# Tuning a minibinder against a Clostridium DUF4362 domain-containing protein

The target is a DUF4362 domain-containing protein from Clostridium.

Target sequence: MKFISKLFKREKPDSIIESTGLIDDKLPVCTFFDNVLLEKPSKLKVVTYSIEGIPGTRNIIYDGNYIKYIFDRFENNKSTHKEYIVNRYVKTKRGEFIHYDLYQDNKFIISMLGYRN

Starting binder sequence: EEVTVPLNKEKLLEVVKEFVEEDDSYAEYYAEVEVDGEEFTIDVDVFKVGDNVYVFLSVEKGYSELWRKGVPFKKKDVGKLLEKLGIDDIKVER

Every structure and outcome here is a computed prediction, not a laboratory measurement.

## F47W + Y54W

What happens when two binder aromatics become tryptophan?

Result: Predicted binding is reduced relative to the reference, the best design so far, which here is the starting binder. Position 47 trades the target's V47 and Y49 for F74, while position 54 loses the target's I54. The larger rings may fit this hydrophobic patch less well, though neither is tested alone.

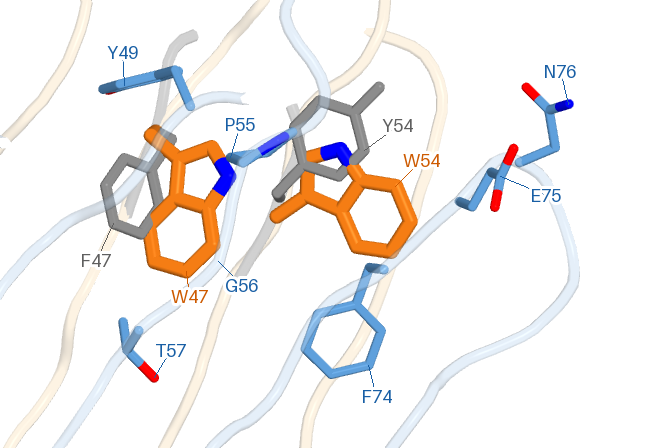
F47W + Y54W near target Y49, P55 and F74, with old side chains gray, new ones orange and target residues blue. These views use one predicted model apiece and draw its polar contacts as dashes; some don't hold up in repeat predictions, and the text doesn't count them.

## E28L + D45E + R68L

How do two leucines and a longer acid fare?

Result: The mutant underperforms in silico. Binder E45 keeps the salt bridge to target K45, but L28 cannot reproduce the glutamate's bridges to target R10 and K45. Binder L68 likewise gives up a bridge to target D72 and a hydrogen bond to T57. These lost polar partnerships are a plausible cause.

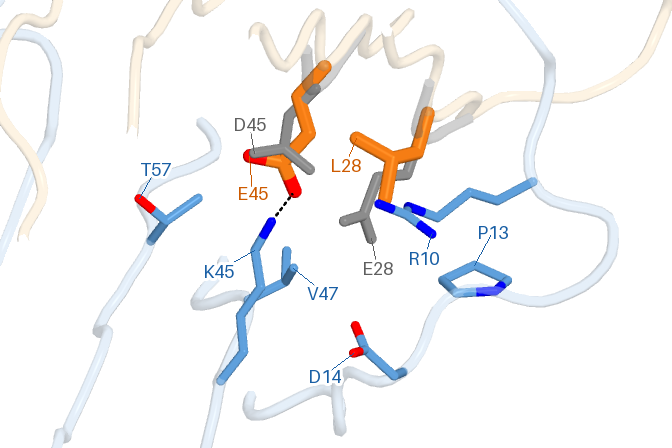
E28L + D45E beside target R10, D14 and K45.

## Y29E

Can glutamate stand in for tyrosine on the binder's second strand?

Result: Y29E is predicted to diminish binding sharply. The tyrosine lies against L7, F8 and K9 in the target's N-terminal loop. Glutamate finds a salt bridge to target R10, but the pose shifts and its L7 and K9 contacts disappear. A broad ring seems to support this loop better than a charge does.

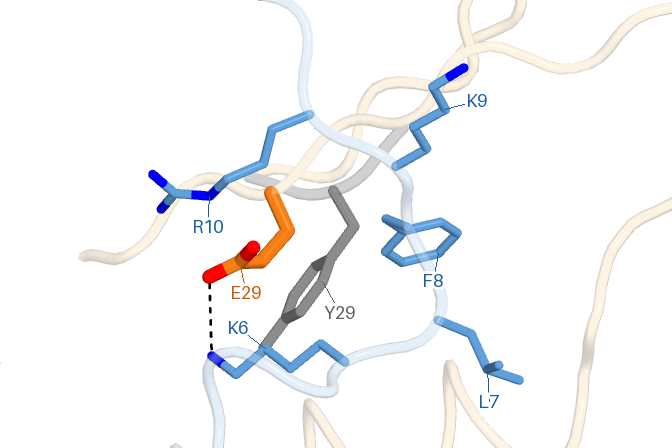
Y29E with target residues K6 through R10.

## Y63M

What does methionine do in place of a loop tyrosine?

Result: Predicted binding is essentially unchanged, and the reference stays. Binder M63 still rests on target P41, S42, K43 and I61, losing only D63. A flexible nonpolar chain apparently covers this surface about as well as a ring.

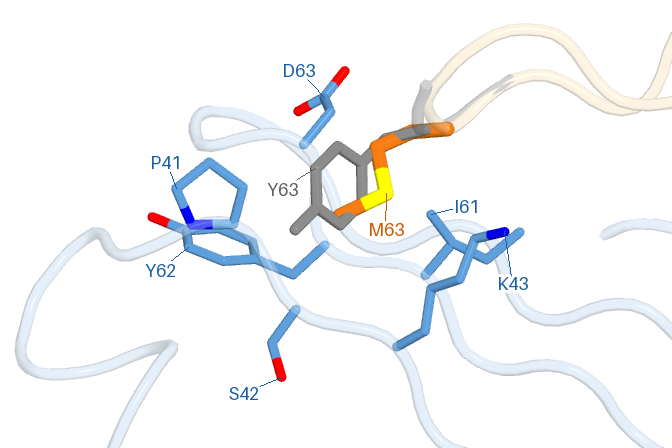
Y63M near target P41, K43, I61 and D63.

## Y54H

How does a smaller, more polar ring behave on the fourth strand?

Result: Y54H is predicted to be harmful. The binder's tyrosine touches target I54, P55 and F74, whereas histidine reaches only F74. Poorer coverage of that patch may matter in this pose, although the binder's F56 also loses contact with target T57.

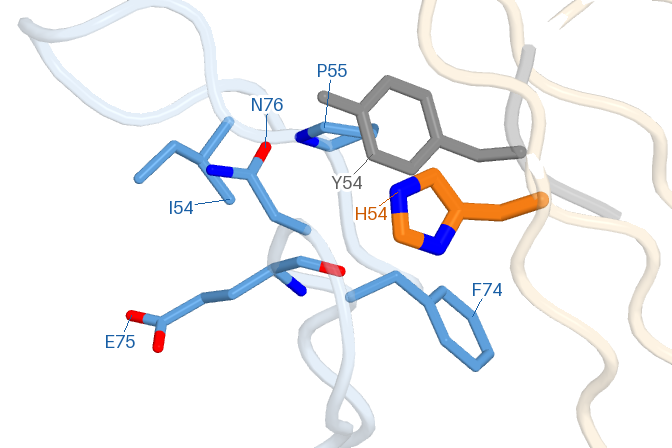
Y54H beside target I54, P55 and F74.

## N8D

What follows when an amide in a binder loop becomes an acid?

Result: N8D is predicted to boost binding and becomes the reference. Aspartate stays against target I4 but loses the hydrogen bond to the S5 backbone, while binder E32 picks up a backbone hydrogen bond to S5. Negative charge might suit the target's lysine-rich N-terminus, but D8 forms no salt bridge to confirm that.

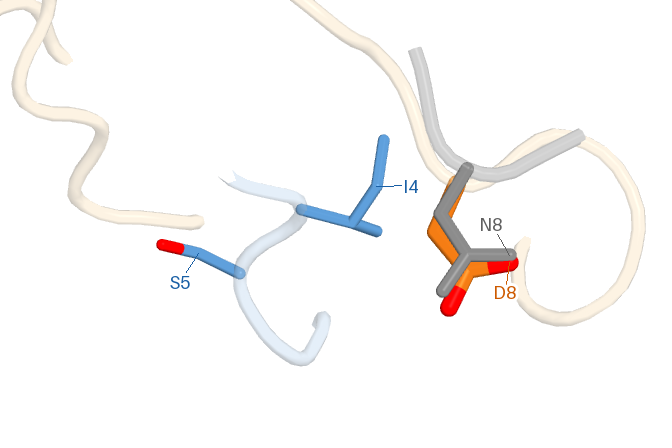
N8D next to target I4 and S5.

## D45S + Y54H + F56Y

What do three substitutions across the binder's sheet add up to?

Result: Predicted binding is reduced. Binder S45 swaps the salt bridge with target K45 for a hydrogen bond, and H54 again touches only F74. Binder Y56 hydrogen-bonds to target D72 but leaves G56 and T57. Since Y54H already underperforms alone, the other two need not be at fault.

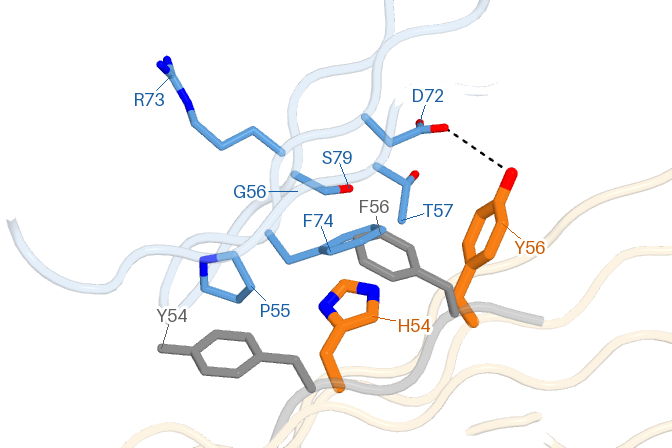
F56Y + Y54H near target P55, T57, D72 and F74.

## E22K + D45S + P72A

How does the interface respond to a charge reversal and two smaller residues?

Result: The combination is predicted to be harmless but no better, so it is not kept. Binder K22 now faces the like charge of target K9, but binder D24 takes over the salt bridge, perhaps compensating. Binder S45 has no lasting contact, and A72 keeps target F74 while losing N77.

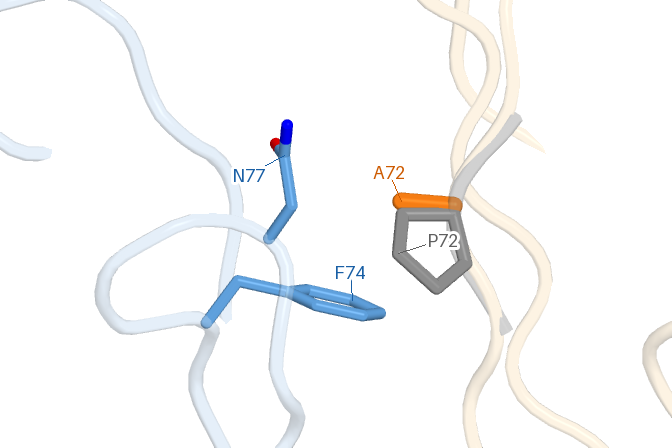
P72A beside target F74 and N77.

## E28K + A31I + Y63F

What comes of a lysine at position 28 alongside two more hydrophobic residues?

Result: This mutant badly underperforms in silico. Binder E28 pairs backbone to backbone with target R10 and forms salt bridges with R10 and K45. Lysine instead pairs with target E11 and sits near the like-charged K45. Binder I31 moves from target L7 to F8, suggesting the loop has slipped, and F63 retains only target K43 and I61. The charge reversal is a likely contributor, but is not isolated.

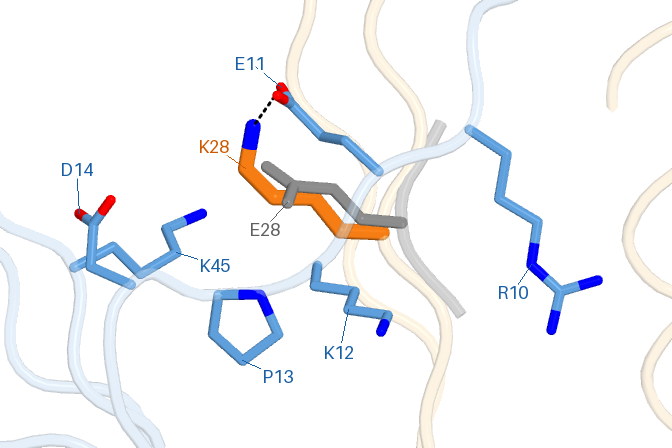
E28K among target R10, E11, D14 and K45.

## D45V + Y54F + E65D

What is the effect of removing a charge, dropping a hydroxyl and shortening an acid?

Result: Together they are predicted to diminish binding. Binder V45 gives up the bridge to target K45, and F54 keeps P55 and F74 but loses I54. Binder D65 remains on target I70, with E83 replacing D72 as its like-charged neighbor. The cost cannot be assigned to any one substitution.

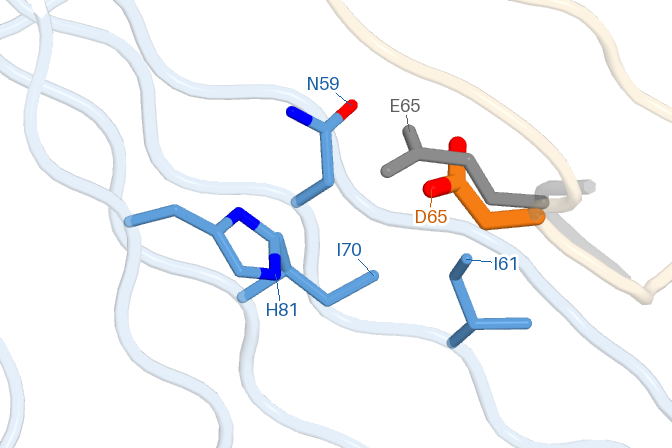
E65D near target N59, I61, I70 and H81.

## E34I + V35K + F56M

What happens with two changes on the second strand and a methionine on the fourth?

Result: Predicted binding is improved, and all three enter the reference. Binder I34 and K35 only graze the target's N-terminus, while M56 keeps just target D72 of the phenylalanine's partners. The pose shifts, bringing binder S25 and Y26 onto target P55. The contacts offer no clear explanation for the gain.

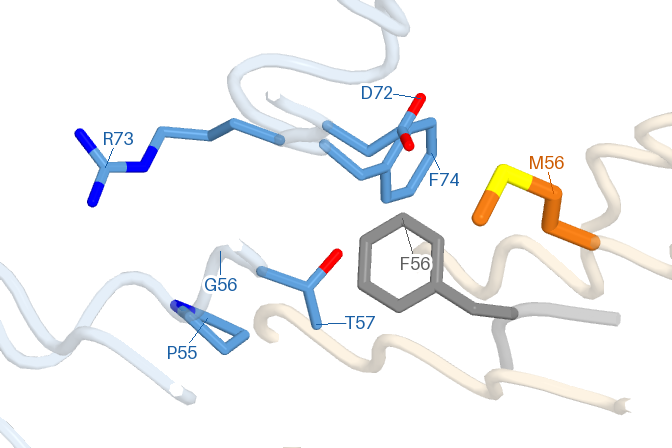
F56M near target T57, D72 and F74.

## P72D

How does aspartate compare with proline on the fifth strand?

Result: P72D is predicted to be very harmful. Both binder residues merely brush target F74 and N77, so direct contacts do not explain the drop. A charge beside the F74 ring may be unfavorable, or the strand's shape may change. The earlier tolerance of alanine, in combination, suggests proline itself is not essential.

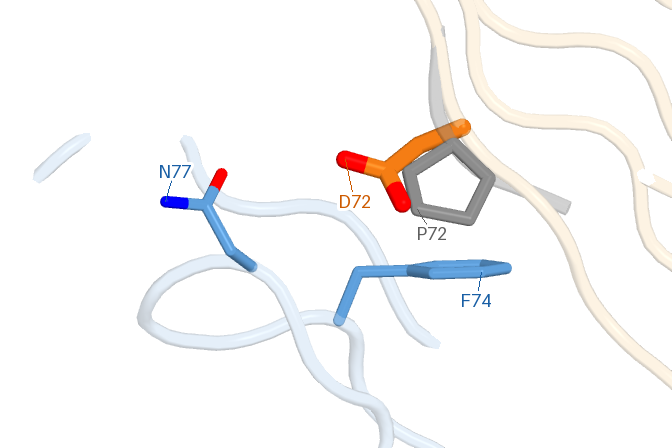
P72D beside target F74 and N77, with the old binder laid onto the new pose.

## K11E + E65M

What if the binder's helix gains an acid while its fifth strand loses one?

Result: The pair outperforms the reference in silico and replaces it, with another shift in pose. Binder E11 keeps target L7, adds contact with K6 and hydrogen-bonds to the L7 backbone. Binder M65 removes an acid near target E83 and settles onto N59, I61 and I70. Both look like better chemical matches, an acid by a basic loop and a nonpolar chain on isoleucines, but their contributions cannot be separated.

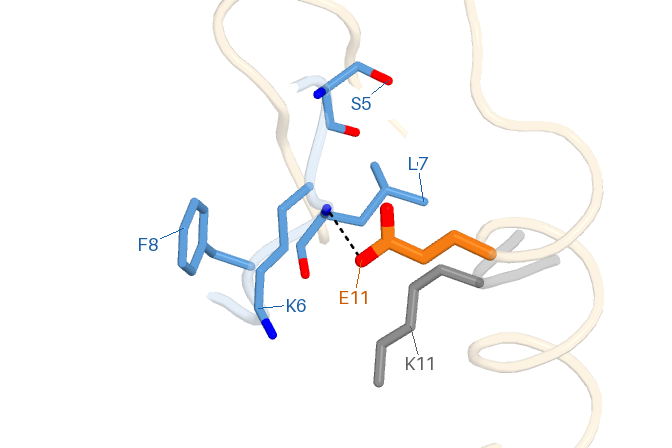
K11E alongside target K6, L7 and F8.

## L12S + Y29R + Y54E

How do polar residues fare at three packing positions?

Result: Predicted binding is greatly reduced. The pose moves, and binder positions 12 and 29 both let go of target L7, with R29 landing near the like-charged R10. Binder E54 loses target P55 but hydrogen-bonds to S79. As with Y29E, a disrupted cradle for the target's N-terminal loop is a plausible cause.

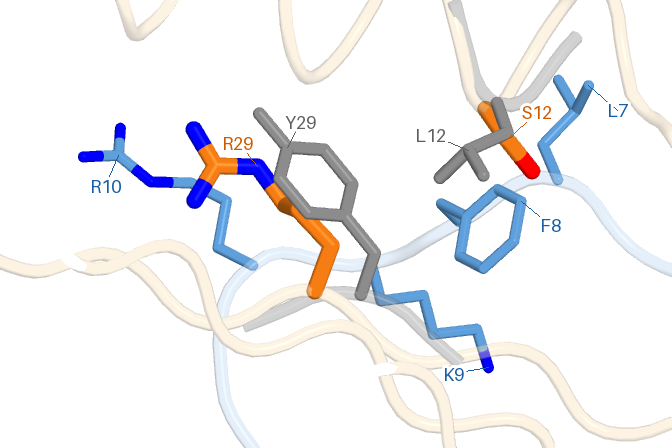
Y29R + L12S with target L7, F8, K9 and R10.

## E32R + R68Y + G70E

What happens when charges are rearranged on the second and fifth strands?

Result: The mutant is predicted to diminish binding. Binder R32 scarcely reaches target S5, and Y68 exchanges the arginine's bonds to target T57 and D72 for contact with H81. Binder E70 hydrogen-bonds to target S79 and H81 but sits close to D72. That target aspartate thus loses a positive partner and gains a negative neighbor, which may outweigh the new bonds.

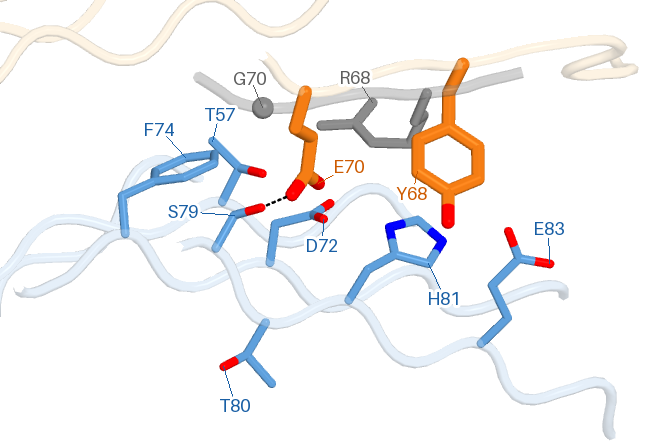
G70E + R68Y near target T57, D72, S79 and H81.

## L7T

Does the choice of leucine or threonine matter at binder position 7?

Result: Predicted binding is about the same, and L7T is not kept. The leucine only skims target S5, and threonine makes no persistent contact, consistent with a peripheral position.

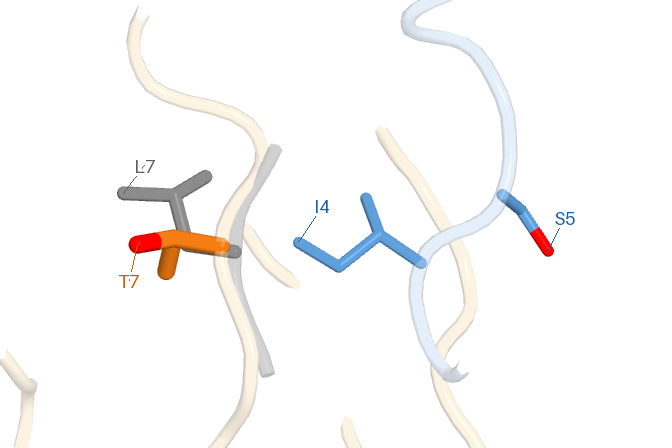
L7T near target I4 and S5.

## Y29E + Y63Q + P72D

What do two acids and a glutamine at separate sites do together?

Result: The combination is predicted to be severely harmful. No reliable pose emerges, so new contacts cannot be read. It replaces binder residues resting on the target's L7–K9 stretch, I61 and F74. Y29E and P72D each fare very poorly alone, so this says little about Y63Q.

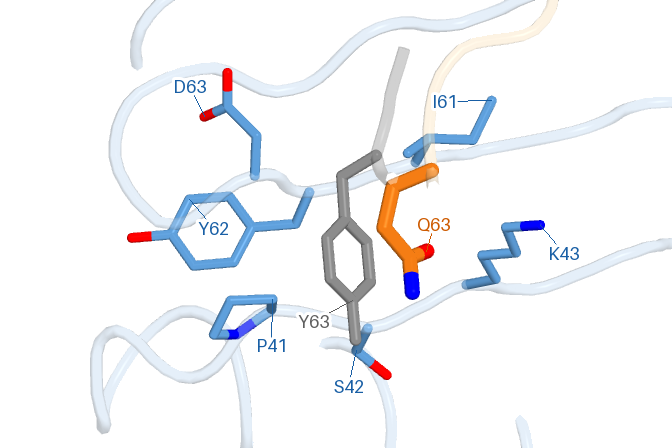
Y63Q with target P41, K43, I61 and D63.

## Y54E

What does glutamate at binder position 54 do on its own?

Result: Predicted binding is roughly unchanged, and the reference stands. Glutamate keeps target F74 and loses P55, which binder V49 now touches. Y54H loses P55 too, but in an earlier reference whose tyrosine also reaches target I54, so this position's importance may depend on the pose. The outcome also points toward L12S and Y29R as the main problem in the mutant combining them with Y54E.

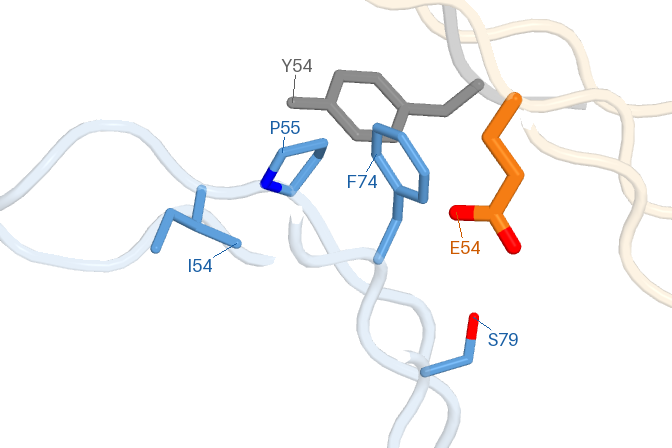
Y54E beside target P55, F74 and S79.

## The best design and what the target wants

The best design carries N8D + K11E + E34I + V35K + F56M + E65M. Its modelled interface is confident, and it outperforms the start by a wide margin in silico.

Final binder sequence: EEVTVPLDKEELLEVVKEFVEEDDSYAEYYAEVIKDGEEFTIDVDVFKVGDNVYVMLSVEKGYSMLWRKGVPFKKKDVGKLLEKLGIDDIKVER

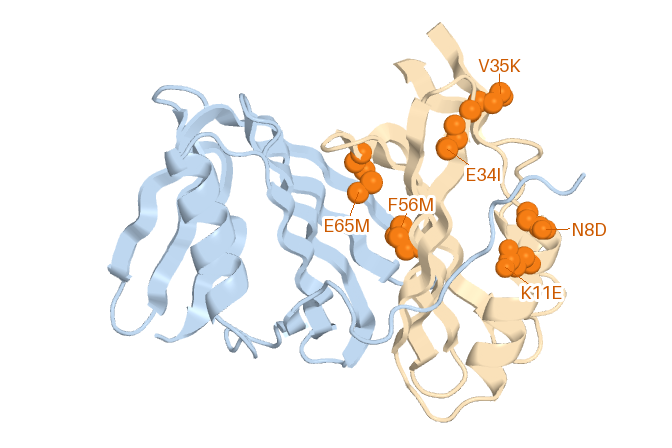
The final complex, with the target pale blue, the binder pale orange and side chains that differ from the start as orange spheres.

The predictions favor a binder that cradles the target's N-terminal loop. Binder E28 and Y30 pair with its backbone, Y29 covers target L7 through K9, and nonpolar L12, V15 and A31 surround target L7. Acids suit the basic surroundings: binder E22 or D24 for target K9, and E28 for target R10 and K45. The best design also carries acids at positions 8 and 11.

On the target's sheet, the predictions favor mostly nonpolar coverage: binder F47 over target V47, Y49 and P55, tyrosine or methionine at 63 against I61, and methionine at 65 on I61 and I70. Binder R68 supplies a positive partner for target D72. Binder Y54 and M56 touch target F74, with position 54 accepting glutamate in the final background. Several of these preferences rest on combined substitutions and remain tentative.

The clearest things to avoid are a charge at binder position 29 and aspartate at 72. Mutants that remove E28 or R68, or place tryptophan at both 47 and 54, are also predicted to bind less well.